Student: How does a small helical binder hold on to a β-sheet where lysines and arginines lie among exposed hydrophobic side chains? The target is the capsid protein of Subterranean clover stunt virus.

Target sequence: MAQLRWGRKGVRSQRRKYSRPVAYKPPSSKVVSHVETVLNKKDVTGAEMKPFNDGSRYSMKKIMVSATLTMAPGELLNYLIVKSNSPIANWSSSFSNPSLMVKESVQDTVTILRRGKLESSGTAGKDVTKSFSRFVNLGLGISQTQHLYLIIYSSDAMKITLETRMYIDV

Starting minibinder, 70 residues: GMREIMEMLKNMIKNADNTSAEQMLELAEKMEQALDGQQIRDVREFIRDYPEELREQLNDILDFVEELLQ

Predicted structure:
Amino acid sequence: MAQLRWGRKGVRSQRRKYSRPVAYKPPSSKVVSHVETVLNKKDVTGAEMKPFNDGSRYSMKKIMVSATLTMAPGELLNYLIVKSNSPIANWSSSFSNPSLMVKESVQDTVTILRRGKLESSGTAGKDVTKSFSRFVNLGLGISQTQHLYLIIYSSDAMKITLETRMYIDV
Amino acid sequence: GMREIMEMLKNMIKNADNTSAEQMLELAEKMEQALDGQQIRDVREFIRDYPEELREQLNDILDFVEELLQ
Repeated sequence: MAQLRWGRKGVRSQRRKYSRPVAYKPPSSKVVSHVETVLNKKDVTGAEMKPFNDGSRYSMKKIMVSATLTMAPGELLNYLIVKSNSPIANWSSSFSNPSLMVKESVQDTVTILRRGKLESSGTAGKDVTKSFSRFVNLGLGISQTQHLYLIIYSSDAMKITLETRMYIDV
Repeated sequence: GMREIMEMLKNMIKNADNTSAEQMLELAEKMEQALDGQQIRDVREFIRDYPEELREQLNDILDFVEELLQ
């Protein structure tokens, strides 16, 4: 009994000041981006999903990609979420139209993380609201020197609202 | 809770052509707040027979929530 009290007091009785633990990790952050844009008929386009545009350092651990659009009957949208170790200079030379197959020129630098499709089967003359939401766990993380892209093929001109939620360590 | 999540899942299969990104985000938030590891397994089983496109998106959400529990 006395040694227990002595051990707590004699060894660790310094109480005037406290410093932060040496192993303290900074808290994770969430960055939300919102973009509206117009897709061109029968075209392949892409958008990079980044928390900062100024070269600031980060590690992106997770991302949620959500898109909403209005589709007329018979319209089609194909999409990819990809990681690339190099910037993609030209979407159409990198991904096939309309299937978004990865072309040979980027085959060694691109990894497909998610793939999906939206189709409208609505009645002629009546548009419908379609959407997709994809969550991607990026494991050890994607840094500012790597690139995360949403690649889209659309059968017709469409307005798309894109929201990304990026979970990062700084 | 879990009851509300199950009702949302039932409505999604009935109205698959009308599910919005906002509804998916709301579902993700409720799952994050309410589910534990066993409930995640139960939801995966419940959606097993869902159309592939919807099931893939729902499994993405469940994977995300499962990581948060670790």

Tutor: It has to cover nonpolar surface while leaving the charges access to water or a partner. This binder faces the sheet with helix 2, the loop before it, and helix 4. Every structure and binding change here is a computer prediction, not a laboratory measurement. Each trial is compared with the best design so far, the parent sequence.

Student: What does L25E+E45R do?

Tutor: Predicted binding is essentially unchanged, so neither mutation is kept. On helix 2, L25 rests against target M64, E163 and R165. In a shifted pose, E25 forms salt bridges with target K30 and R165 and a hydrogen bond to Y167, but binder E29 loses its bridge to R165, so the changes may cancel. Position 45, on helix 3, makes no lasting contact either way.

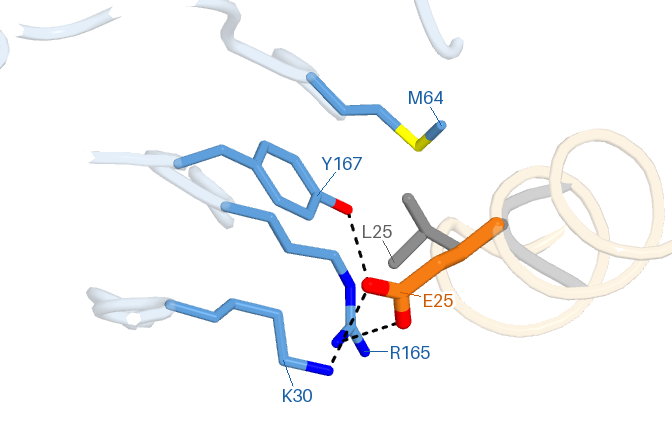
L25E with the old binder laid onto the new pose, showing the old side chain in gray, the new in orange, and target K30, M64, R165 and Y167 in blue. Throughout, dashed lines are the polar contacts of just the one model drawn; the text goes by what most predictions agree on, which may be fewer bonds.

Student: And L25E+F64V?

Tutor: It ranks about level, and the parent sequence stays. The pose shifts, and E25 again pairs with target K30 and R165 as binder E29 lets go. On helix 4, F64 lies against target K62, F135 and Y167, whereas the smaller valine meets F135 and N137. A new salt bridge from binder E32 to target K62 may help offset the lost packing.

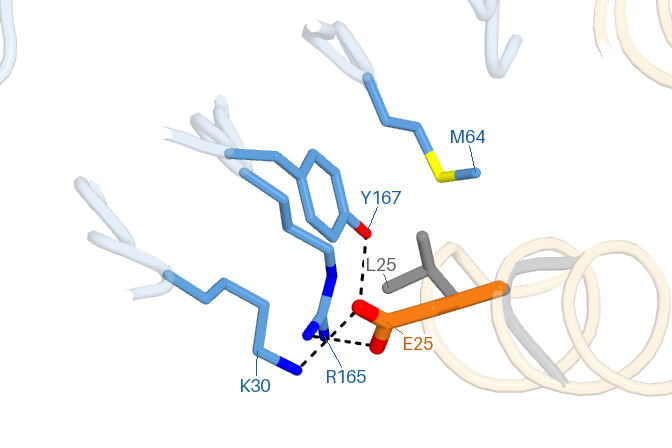
L25E near target K30, M64, R165 and Y167, with the old binder overlaid on the new pose.

Student: How does M24Q+E67D fare?

Tutor: It ranks far lower and is dropped. In the parent sequence, M24 on helix 2 touches target S133, and E67 on helix 4 hydrogen-bonds to target N137. The variant cannot be placed reliably, so there are no new contacts to interpret, and this trial alone cannot separate the mutations.

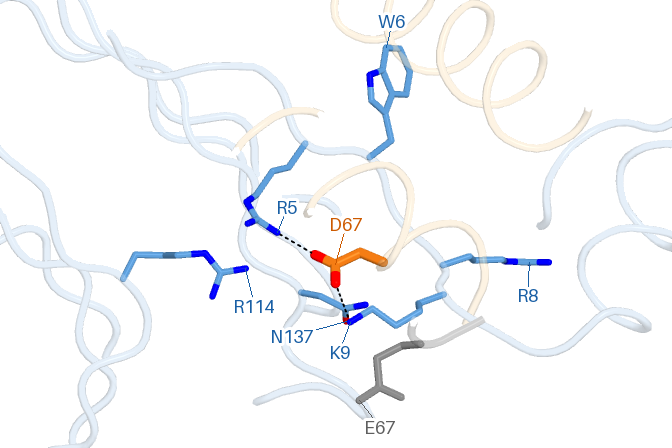
E67D with target R5, W6, R8, K9, R114 and N137, the old binder overlaid on the new pose.

Student: What about E67D alone?

Tutor: Predicted binding is improved, and this becomes the parent sequence. The shorter aspartate keeps the charge and the hydrogen bond to target N137. As the pose shifts, binder D60 gains a hydrogen bond to the backbone of target F135, while binder E29 parts from target R165. Perhaps helix 4 settles more comfortably. The result also implicates M24Q in the previous trial, possibly because a polar amide substitutes poorly for methionine's packing.

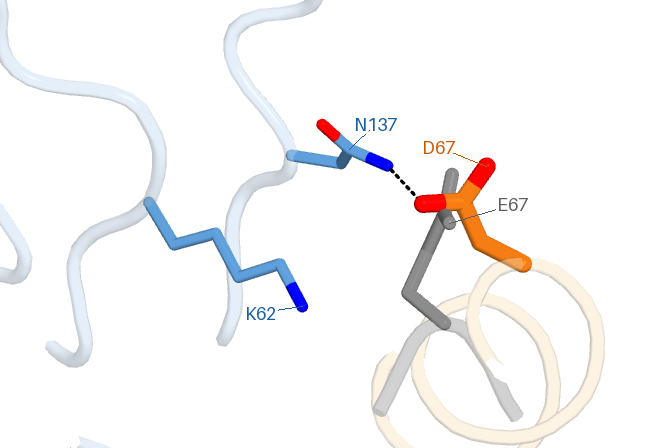
E67D beside target K62 and N137.

Student: What happens with A21P?

Tutor: By the model, it is far less likely to bind, so it is set aside. A21, early in helix 2, contacts target M64 in the parent sequence, while the variant has no dependable placement. Proline restricts the backbone and adds bulk, which may disturb how this end of the helix meets the sheet.

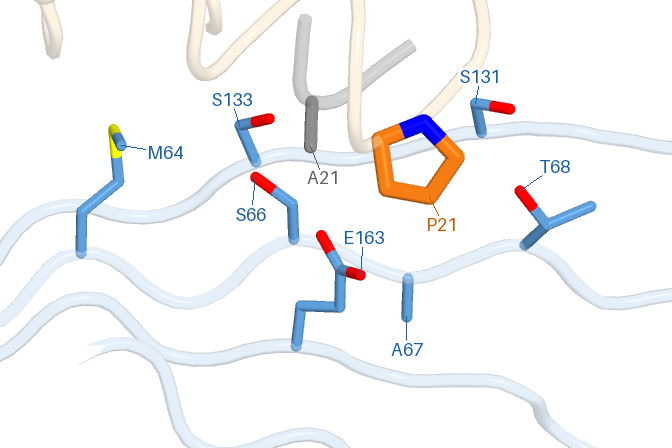
A21P with nearby target residues including M64, S66, S131 and S133.

Student: And A21P+L68E?

Tutor: That pair performs about like the parent sequence in silico and is not adopted. P21 sits against target S66 and S131 instead of M64. On helix 4, L68 only grazes target K62, whereas E68 forms a salt bridge with it and also contacts target K9, hydrogen-bonding to its backbone. Since A21P alone ranks far lower, L68E appears to compensate for the proline.

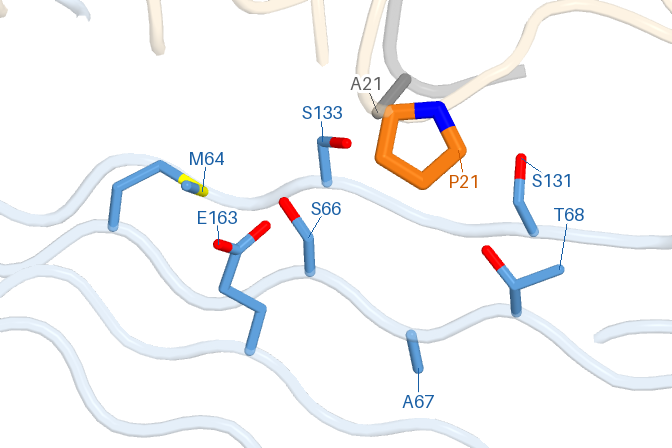
A21P in the paired variant, near target M64, S66, S131 and S133.

Student: How does T19V+I61A compare?

Tutor: It ranks higher, and both mutations join the parent sequence. Loop residue 19 hydrogen-bonds to target S131 through its own backbone, which valine does just as threonine does. On helix 4, A61 still touches target F135 despite being smaller than isoleucine. Binder D60 loses its hydrogen bond to the F135 backbone. These contacts do not explain the gain, and neither mutation can be credited alone.

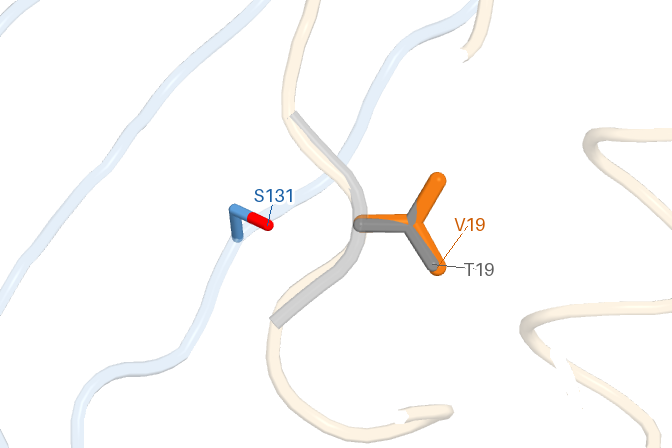
T19V beside target S131.

Student: What does D60V do?

Tutor: Predicted binding is sharply reduced, so aspartate stays. From helix 4, D60 forms salt bridges with target R114 and R134 and leans on F135. No trustworthy complex emerges with valine. It cannot pair with the arginines and is a modest helix former, either of which could contribute.

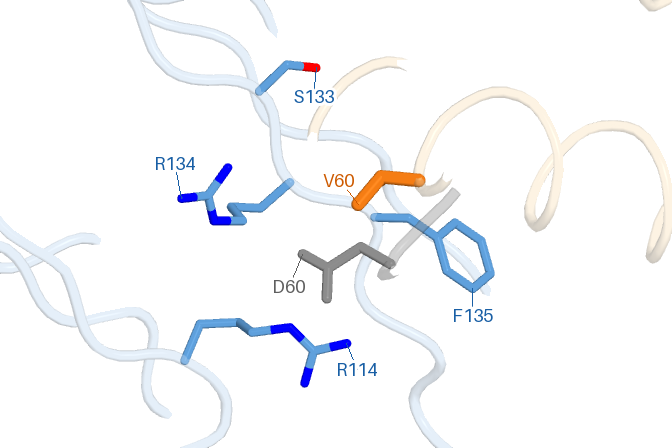
D60V among target R114, S133, R134 and F135.

Student: And L68E without the proline?

Tutor: This is expected to be a much stronger binder, and it becomes the parent sequence. L68, which by now rests against target K62, offers only nonpolar contact, while E68 makes a salt bridge. Binder D67 and the backbone of F64 also engage K62, and binder N18 gains a hydrogen bond to target S131. Matching the lysine's charge plausibly secures this end of helix 4.

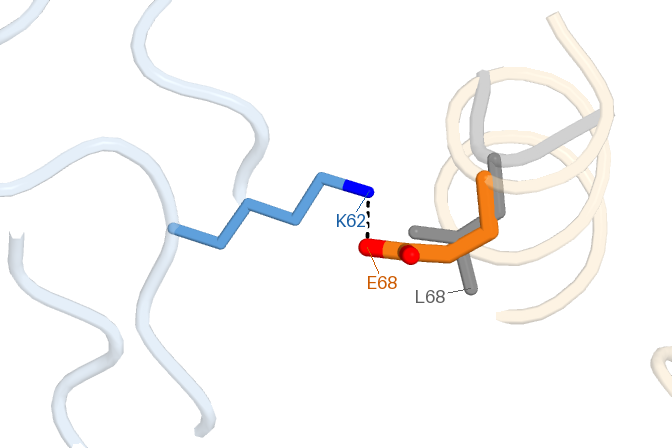
L68E beside target K62.

Student: What is the effect of N18E?

Tutor: It underperforms by a wide margin in silico and is not kept. In the loop, N18 touches target T129 and hydrogen-bonds to S131, but E18 finds no stable partner. Binder D17 also loses its salt bridge to target K130 and its backbone pairing with S131, gaining only a backbone hydrogen bond to K130. Adjacent acids may repel each other and rearrange the loop.

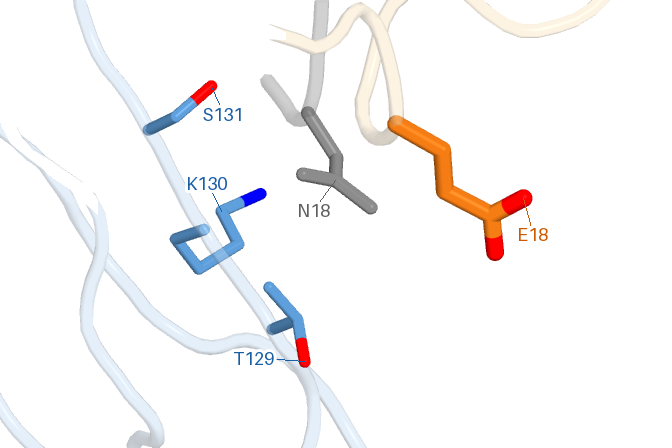
N18E near target T129, K130 and S131.

Student: And N18L?

Tutor: It ranks lower, so asparagine remains. Leucine merely brushes target V128 and T129, and its side chain cannot hydrogen-bond to S131. Binder D17 changes contacts just as with N18E, and new contacts from binder E68 and L69 apparently do not make up for it. Because a neutral replacement also disturbs the loop, repulsion cannot be the whole explanation. Asparagine's small amide probably helps position its neighbor.

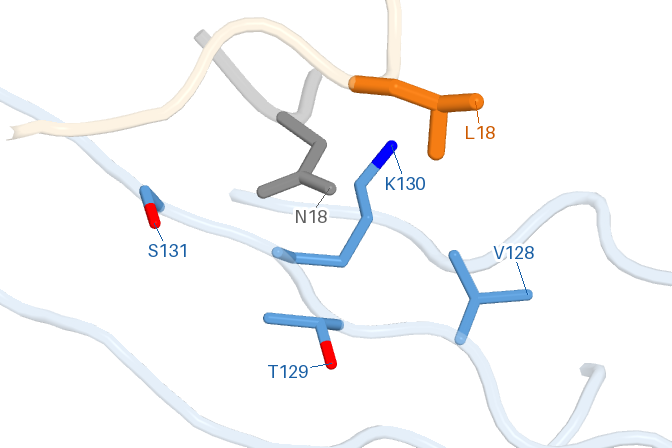
N18L near target V128, T129, K130 and S131.

Student: How does F64W do?

Tutor: Predicted binding is about the same, and the parent sequence stands. Tryptophan retains phenylalanine's packing against target K62 and F135, but loses the Y167 contact and the backbone hydrogen bond to K62. The larger ring seems tolerated without adding anything overall.

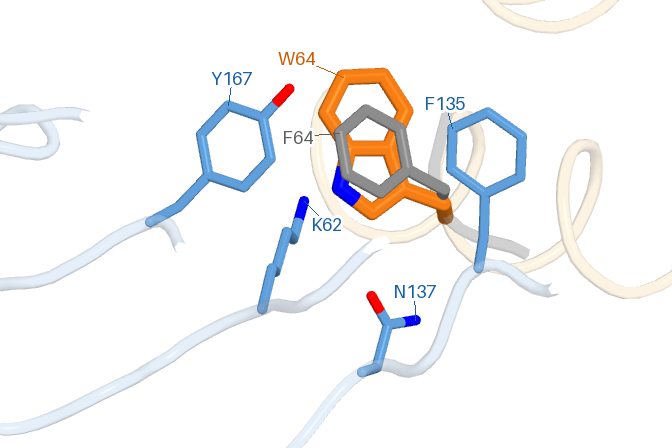
F64W among target K62, F135, N137 and Y167.

Student: What about Q57Y?

Tutor: The model makes it much less likely to bind, and it is discarded. On helix 4, Q57 lies along target F132, S133 and R134 and hydrogen-bonds to the S133 backbone. With tyrosine, the binder's position is uncertain. A slender amide suits a strand's exposed backbone, and a rigid ring probably cannot reproduce that fit.

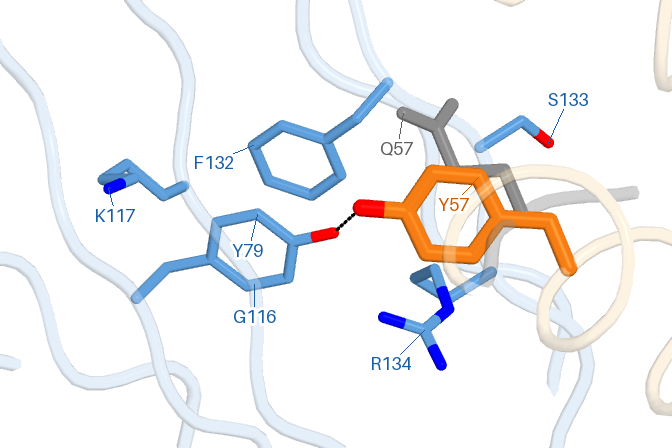
Q57Y with target Y79, G116, K117, F132, S133 and R134.

Student: And M24L?

Tutor: It ranks far lower, so methionine is retained. M24 now spans target M64, S133 and F135, while leucine misses M64. Binder V19 and A21 gain backbone hydrogen bonds to the sheet, but binder F64 loses its own to target K62. Taken with M24Q, this suggests that the position needs both nonpolar character and flexible reach.

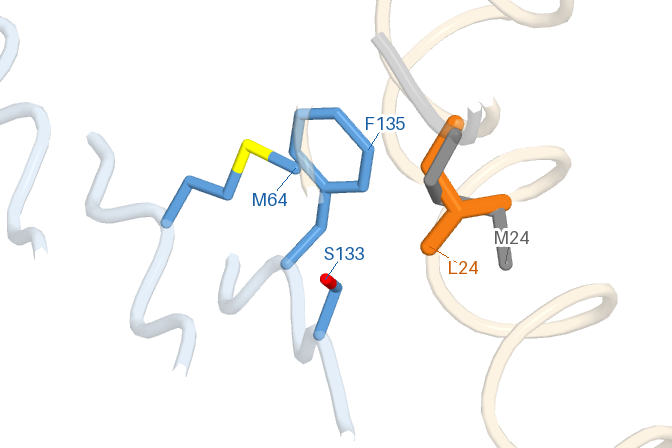
M24L against target M64, S133 and F135.

Student: Which design ranks highest overall?

Tutor: The one carrying T19V+I61A+E67D+L68E. It ranks far above the start, and its interface is predicted with confidence.

Final sequence: GMREIMEMLKNMIKNADNVSAEQMLELAEKMEQALDGQQIRDVREFIRDYPEELREQLNDALDFVEDELQ

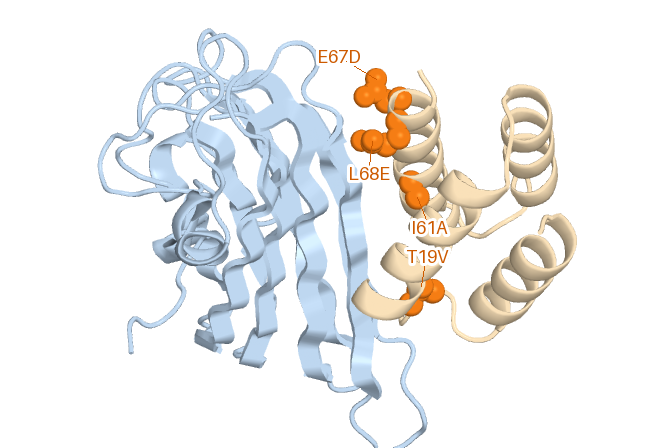
The whole final complex, with the target pale blue, the binder pale orange, and side chains that differ from the start as orange spheres.

Student: So what does this target want from a binder?

Tutor: The predictions favor a nonpolar center flanked by well-placed acids. Binder M24, L25, A28, A61 and F64 cover the patch around target M64 and F135, with methionine preferred at 24 and more latitude at 25 and 64. Around it, binder D60 pairs with target R114 and R134, binder D67 and E68 with target K62, and binder D17 with target K130. Amides are favored at binder positions 18 and 57, where they hydrogen-bond to target S131 and the S133 backbone.

The predictions argue against proline at 21, leucine or glutamine at 24, tyrosine at 57, valine at 60, and glutamate or leucine at 18. Even on this basic surface, an added acid appears to help only where it reaches a partner without displacing an existing interaction.